The target is a putative Clp endopeptidase from Eubacteriales, and the binder is a 63-residue minibinder. All structures and binding changes described here are computed predictions, not measurements.

Target sequence: MPSSVIILPEVAFMFETVYILGEIEGHDGGGSDKNTKYDEIIPRLVSIENNDDVDGVLFVINTMGGDVSAGLAIAEMIAGLSKPTVSLVIGESHSIGVPIAVAANYSFIVKSATVVIHPVRMTGTILGTRQTYRQFRSIQDRIVRFISEHSRCGEESIEKMMMDTSMMSSDLGTILVGEEAVEAGLIDENGSIDKAWNKLKFICQNKGEMV

Starting binder sequence: MSYYEILKKYSTEDIKVVKNDDGFPIVLLKGVTLEEFKKFFDKLSEENKDVLDENHISVVKFK

Computed backbone of the complex, before any changes:
Amino acid sequence: MPSSVIILPEVAFMFETVYILGEIEGHDGGGSDKNTKYDEIIPRLVSIENNDDVDGVLFVINTMGGDVSAGLAIAEMIAGLSKPTVSLVIGESHSIGVPIAVAANYSFIVKSATVVIHPVRMTGTILGTRQTYRQFRSIQDRIVRFISEHSRCGEESIEKMMMDTSMMSSDLGTILVGEEAVEAGLIDENGSIDKAWNKLKFICQNKGEMV
Amino acid sequence: MSYYEILKKYSTEDIKVVKNDDGFPIVLLKGVTLEEFKKFFDKLSEENKDVLDENHISVVKFK
């Protein structure tokens, strides 16, 4: 280039990558080191929110689900970040992993990855049943509402997918592979790491103009 | 019919009823869906509504 050309610094965004892998562990702890521990993820999200050097976050997701309370807390924190977010489902985003995936401003799924929508299951010990039933209904309703509010999929469709008996031999629910998750309205776009990075850059460049 | 006997009557493979050390009935749940629990709850409500509301202790996990 001629010596008279002024080269302006390119705008460089600083992105954090957060991995949501394996089982979502809750209050119990003690699972595999490869799992997502909410007591490690939540502090990281708080740190990212308070770090003026971080412009956006990519969530890379491969989870079979896990603890509903912990997973929904993670999803709410992702949705509550003030910074641009993109999620990328690279293997599985099953059960409570679905709220986590849709909590981002924009979501991607690769062609061979899956989303599973199935009913919440309760395990434990109870004495009284009426308040337990109210709690159980409230939890499942909140998950359905969260997914509906963060996707193009309505509550009725989500509930129907939860109760489907035709797709899984030993469980209720719906398996959606790649583009099927986009067509169902759960995930925004079929794409991989390159599209996810480009979308995150686009959102950062157009902050305040995204719908 | 006692509260224990009512609970036991509507137990399933995933909804078990036992007595604790003090003789109080407790319900053990093994991956029960809302629909399954509603059926159990509805049956109990038809037979013994008053007892169902008085004591609520749960140590449960949702997945």
């Amino acid at each position: 280039m001629p010596s008279s050309v002024i080269i302006l610094p390119e705008v460089a965004f600083m992105f954090e990558t957060v991995y949501i892998l394996g089982e979502i562990e809750g209050h119990d702890g003690g699972g595999s080191d490869k799992n997502t521990k909410y007591d490690e993820i939540i502090p990281r999200l708080v740190s990212i929110e308070n770090n003026d050097d971080v412009d956006g976050v990519l969530f890379v997701i491969n989870t079979m689900g896990g603890d509903v309370s912990a997973g929904l807390a993670i999803a709410e924190m992702i949705a509550g970040l003030s910074k641009p977010t993109v999620s990328l489902v690279i293997g599985e985003s099953h059960s409570i992993g679905v709220p986590i995936a849709v909590a981002a401003n924009y979501s991607f799924i690769v062609k061979s990855a899956t989303v599973v929508i199935h009913p919440v299951r309760m395990t434990g010990t109870i004495l009284g049943t009426r308040q337990t039933y109210r709690q159980f209904r409230s939890i499942q309703d909140r998950i359905v509402r969260f997914i509906s509010e963060h996707s193009r999929c309505g509550e009725e469709s989500i509930e129907k997918m939860m109760m489907d008996t035709s797709m899984m031999s030993s469980d209720l629910g719906t398996i959606l592979v790649g583009e099927e998750a986009v067509e169902a309205g759960l995930i925004d776009e079929n794409g991989s790491i390159d599209k996810a990075w480009n979308k995150l850059k686009f959102i950062c460049q157009n902050k305040g103009e995204m719908v | 019919m006692s509260y224990y006997e009512i609970l036991k009557k509507y137990s399933t493979e995933d909804i078990k009823v036992v007595k604790n050390d003090d003789g109080f009935p407790i319900v053990l749940l093994k991956g029960v869906t809302l629909e399954e629990f509603k059926k159990f709850f509805d049956k109990l409500s038809e037979e013994n509504k008053d007892v169902l509301d008085e004591n609520h202790i749960s140590v449960v996990k949702f997945k």

The site centres on a target strand, R121 to I126, which leads through L127 and G128 into a helix bearing T129, R130, Y133 and F136. The starting binder pairs its second and third strands with this strand and lays its second helix against the target helix. Each variant is made from, and compared with, the template, meaning the best binder so far.

## Variant 1: L29F/H56F

Binder L29, in the second strand, rests against target M122 and I126 and forms a backbone hydrogen bond with G124, while loop residue H56 only grazes target G128 and Q131. With L29F/H56F, predicted affinity decreases sharply, and no reliable binding arrangement emerges. A ring at position 29 may crowd the paired strands, but the two mutations cannot be separated.

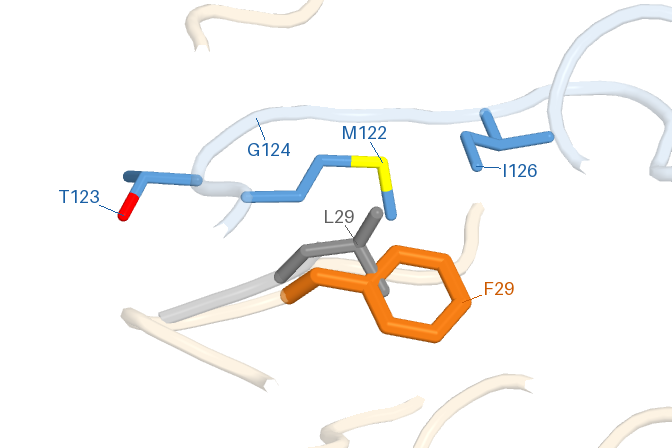
L29F beside target M122, G124 and I126, with the old side chain gray, the new one orange and target residues blue. Here and below, any dashes link polar atoms that lie close in one sampled model; the text follows the consensus of the predictions, so the two can differ.

## Variant 2: F37W

F37W enlarges a residue of the binder's second helix that touches both the target strand (M122, I126) and helix (T129, T132, Y133, F136). Predicted affinity decreases. Tryptophan reaches the same residues, so the contacts do not explain the loss, though its larger ring may fit less comfortably.

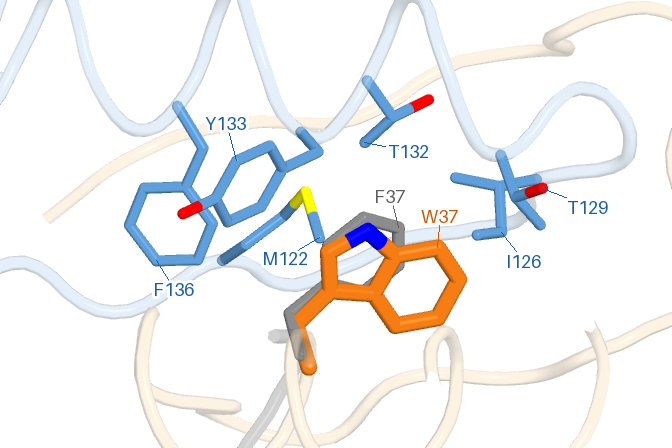
F37W among target M122, I126, T129, T132, Y133 and F136.

## Variant 3: P25L/I26S

In the binder's second strand, P25 brushes target L127, and I26 lies against T125 and L127. P25L/I26S decreases predicted affinity. Neither new residue makes much contact, and binder L44 and S58 lose their packing against target T129 and I126, respectively. The loss of isoleucine's nonpolar bulk is a plausible cause, although replacing proline could also alter the backbone.

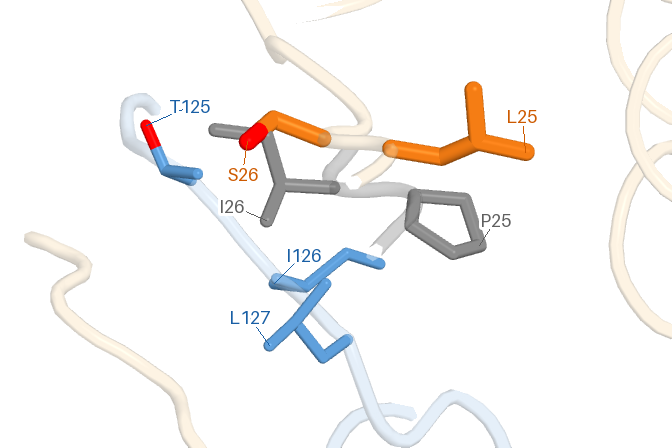
P25L/I26S near target T125, I126 and L127.

## Variant 4: V27L/S58Q

V27L/S58Q changes two binder residues that lean on target I126: V27, which also pairs with its backbone from the second strand, and S58, in a loop. Predicted affinity increases, and this variant becomes the template. L27 retains valine's contacts, while Q58 adds hydrogen bonds to target T132 and Q135. Glutamine's longer reach toward these polar helix residues may explain the gain, but leucine could contribute too.

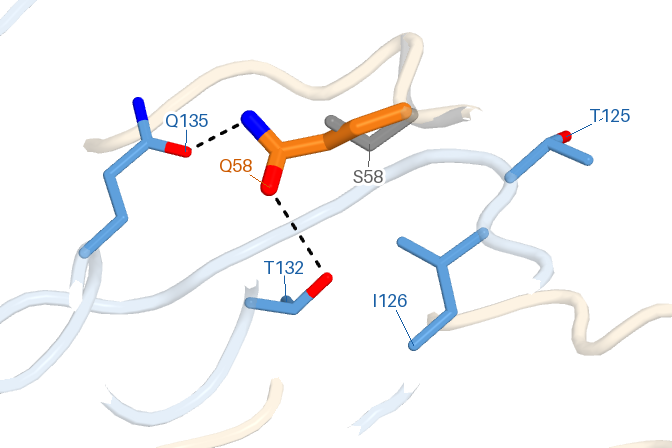
S58Q with target T125, I126, T132 and Q135.

## Variant 5: N55T

Binder loop residue N55 shares a backbone hydrogen bond with target G128. After N55T, predicted affinity is essentially unchanged, and the template keeps asparagine. Threonine gives up that bond but meets target L127, perhaps an even exchange.

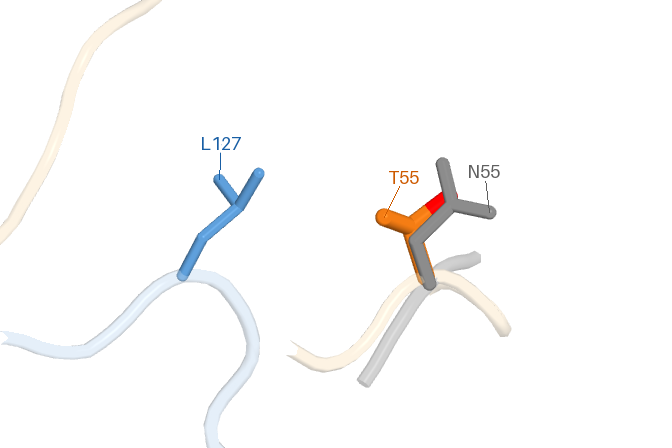
N55T next to target L127.

## Variant 6: L34F

L34, in the binder's second helix, sits against target Y133, F136, R137 and Q140. L34F leaves predicted affinity about the same and is not retained. The ring keeps all these contacts except Q140, suggesting that this surface accepts either hydrophobic residue without rewarding extra size.

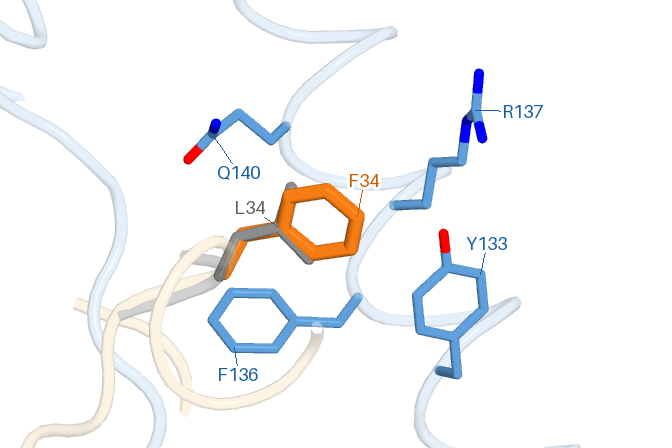
L34F with target Y133, F136, R137 and Q140.

## Variant 7: K63H

The binder's terminal K63 forms a salt bridge with target E23, touches G66 and pairs with the backbone of R121. Predicted affinity holds steady with K63H, so lysine stays. Histidine loses the E23 and G66 contacts but preserves the backbone bond, and its packing against target R121 and hydrogen bond to T123 may compensate.

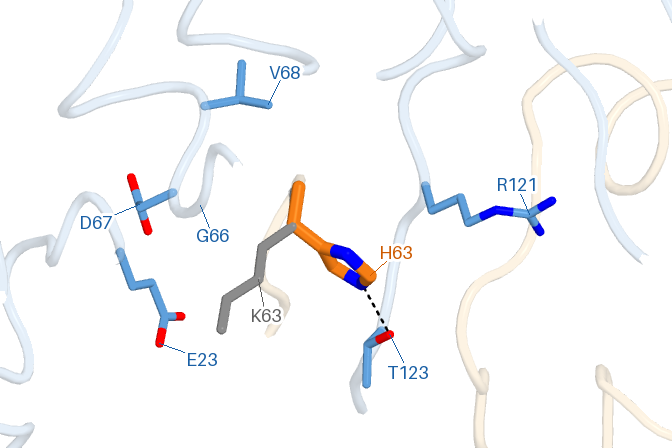
K63H amid target E23, G66, R121 and T123.

## Variant 8: G31A

G31A adds a methyl group to a second-strand binder residue whose backbone bonds to target R121, M122 and T123. There is no appreciable change in predicted affinity, and glycine remains. Alanine keeps those bonds and also touches R121, which suggests that the backbone does most of the work here.

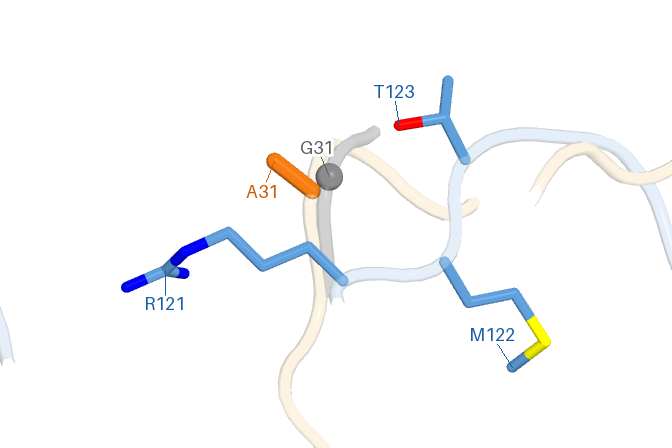
G31A alongside target R121, M122 and T123.

## Variant 9: L34G/D53P

L34G/D53P removes the binder side chain that covers target Y133, F136, R137 and Q140, and places proline at a loop position that now only skims target R130. The result is a large decrease in predicted affinity, with no dependable model of the complex. Glycine probably sacrifices packing and helix stability, though proline may also distort the loop.

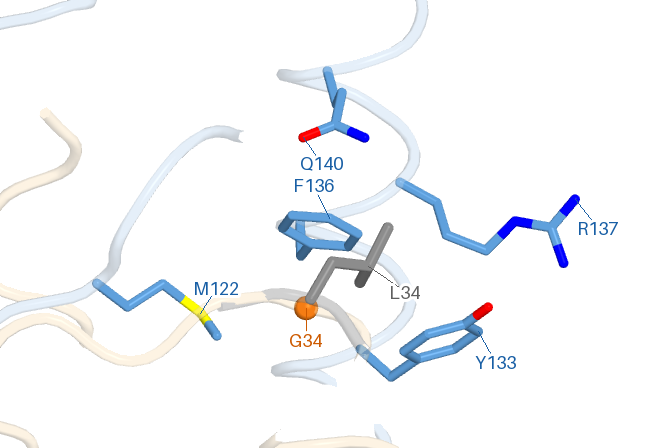
L34G with target M122, Y133, F136, R137 and Q140.

## Variant 10: I26A/I57K

In the current template, binder I26 makes only marginal contact with target T125 to L127, while loop residue I57 packs against L127 and bonds to its backbone. I26A/I57K gives about the same predicted affinity and is set aside. A26 remains peripheral, K57 keeps only the backbone bond, and binder L28 loses contact with target T125. The mutations could each be neutral, or they could cancel.

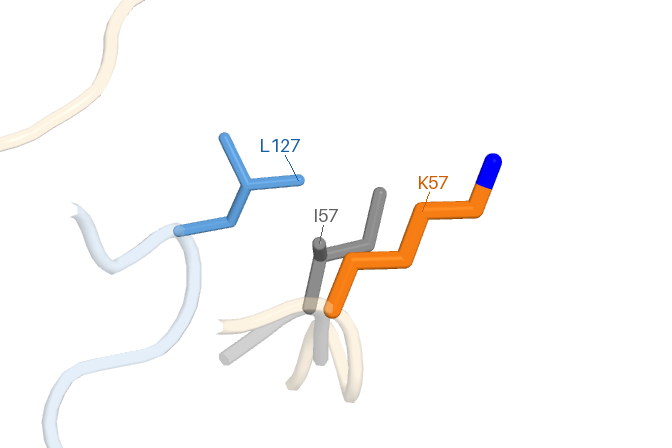
I57K, one of the paired mutations, beside target L127.

## Variant 11: I57K

I57K alone replaces the binder isoleucine lying against target L127 and leaves I26 intact. Predicted affinity increases, and the template takes on the mutation. Lysine again holds the backbone bond without the packing, so the contacts offer no clear explanation; a charged residue may simply suit this loop better. Comparison with the previous variant implies that I26A offsets the benefit.

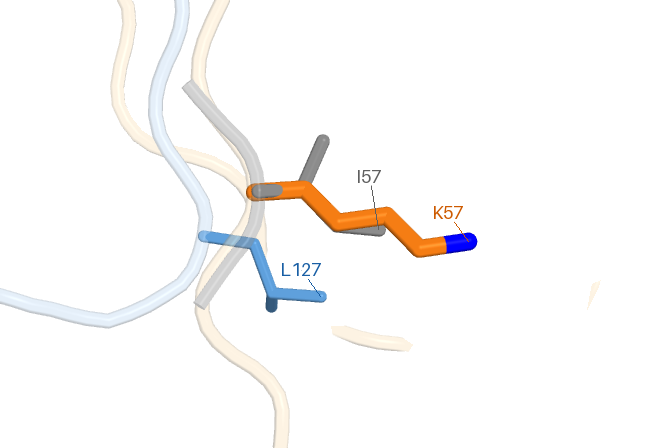
I57K beside target L127.

## Variant 12: F37L/Q58I

F37L/Q58I shrinks the binder ring that spans the target's strand and helix, and removes the amide bonded to target T132 and Q135. Predicted affinity decreases greatly. L37 reaches only target I126 and Y133, and I58 has no consistent partner. The binder shifts, breaking the backbone bonds from its K57 and V59 to target L127 and T125. Both original side chains may help position the binder, but their shares are unresolved.

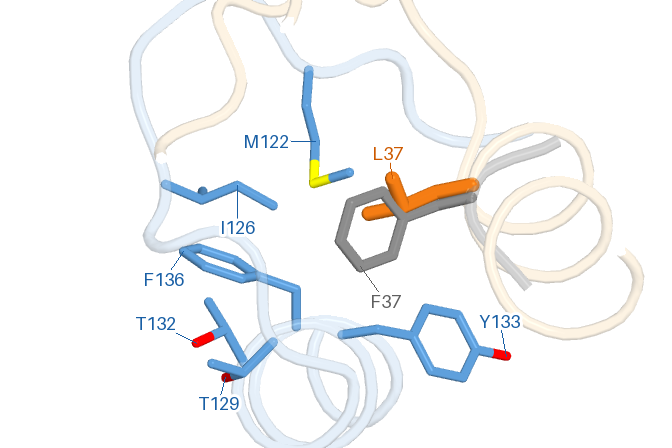
F37L among target M122, I126, T129, T132, Y133 and F136.

## Variant 13: F41Y

F41, in the binder's second helix, lies against target T129, R130 and Y133. F41Y increases predicted affinity and joins the template. Tyrosine preserves the packing and adds a hydrogen bond to target R130. Binder E46 also gains a salt bridge with R130, and binder K49 forms backbone hydrogen bonds with T129 and R130. This polar network appears to outweigh packing lost by binder L28, F37 and H56.

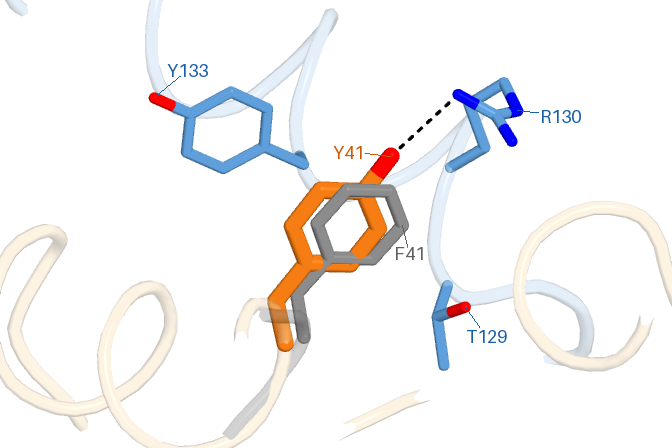
F41Y with target T129, R130 and Y133.

## Variant 14: K63H

K63H, now on the Y41 template, again replaces the binder lysine that contacts target E23, G66 and R121. Predicted affinity stays level, and the mutation is not adopted. As before, histidine engages target R121 and T123, while several contacts elsewhere rearrange. The salt bridge to E23 thus seems replaceable.

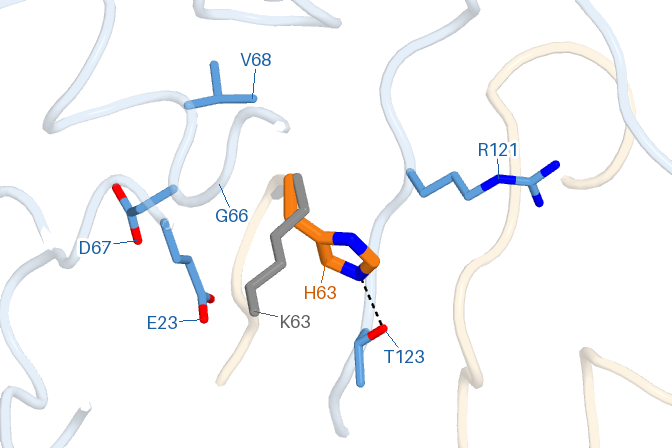
K63H with target E23, G66, R121 and T123.

## Variant 15: Y41M

Y41M substitutes a flexible chain for the binder ring that touches target T129, R130 and Y133 and hydrogen-bonds to R130. A decrease in predicted affinity follows, so tyrosine stays. Methionine has the same neighbours but lacks the hydrogen bond, and the salt bridge from binder E46 to R130 disappears. New bonds from binder D53 to the target backbone apparently do not compensate, consistent with a role for the tyrosine hydroxyl.

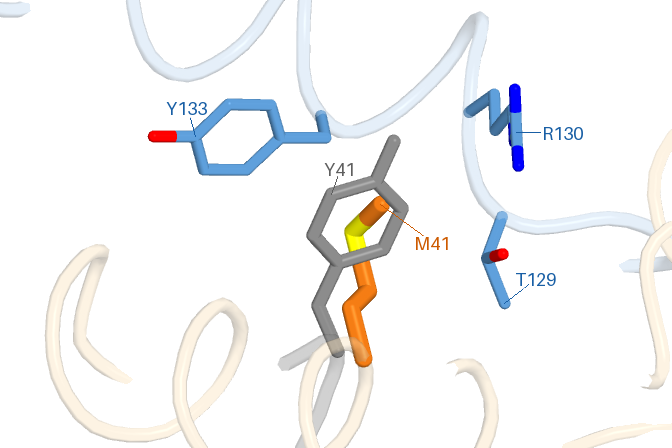
Y41M with target T129, R130 and Y133.

## The final design

The best design is variant 13, carrying V27L/F41Y/I57K/S58Q. Its predicted affinity is far higher than that of the starting binder, and its interface is modelled with confidence.

Final binder sequence: MSYYEILKKYSTEDIKVVKNDDGFPILLLKGVTLEEFKKFYDKLSEENKDVLDENHKQVVKFK

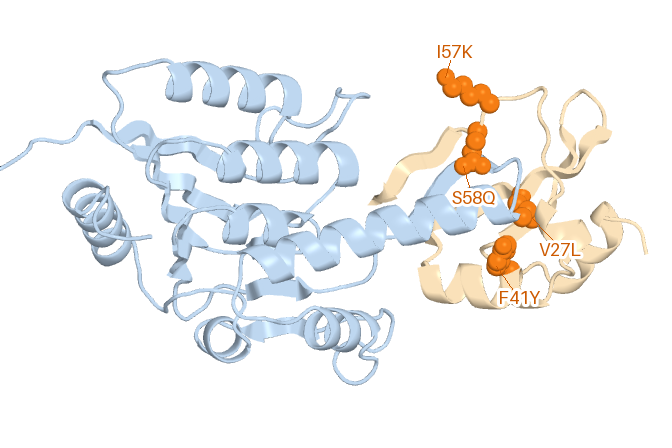
The final complex, with the target pale blue, the binder pale orange and side chains that differ from the start as orange spheres.

## What the target asks of a binder

The predictions favor a binder that pairs with the target's R121 to I126 strand through backbone bonds from positions 27, 29, 31, 32, 59, 61 and 63, supported by hydrophobic packing. Binder L29 and the unvaried F62 cover target M122, while leucine or phenylalanine at 34 and phenylalanine at 37 meet the target helix.

Around this core, the predictions favor polar groups: tyrosine at 41 for target R130, lysine at 57, and glutamine at 58 (introduced together with leucine at 27) for target T132 and Q135. Binder positions 31, 55 and 63 tolerate alanine, threonine and histidine, respectively, without predicted gain.

The same predictions argue against tryptophan at 37, methionine at 41 and, less directly, small residues at 26. The combinations most clearly to avoid are L29F/H56F, L34G/D53P and F37L/Q58I, each of which alters both a hydrophobic core residue and a loop.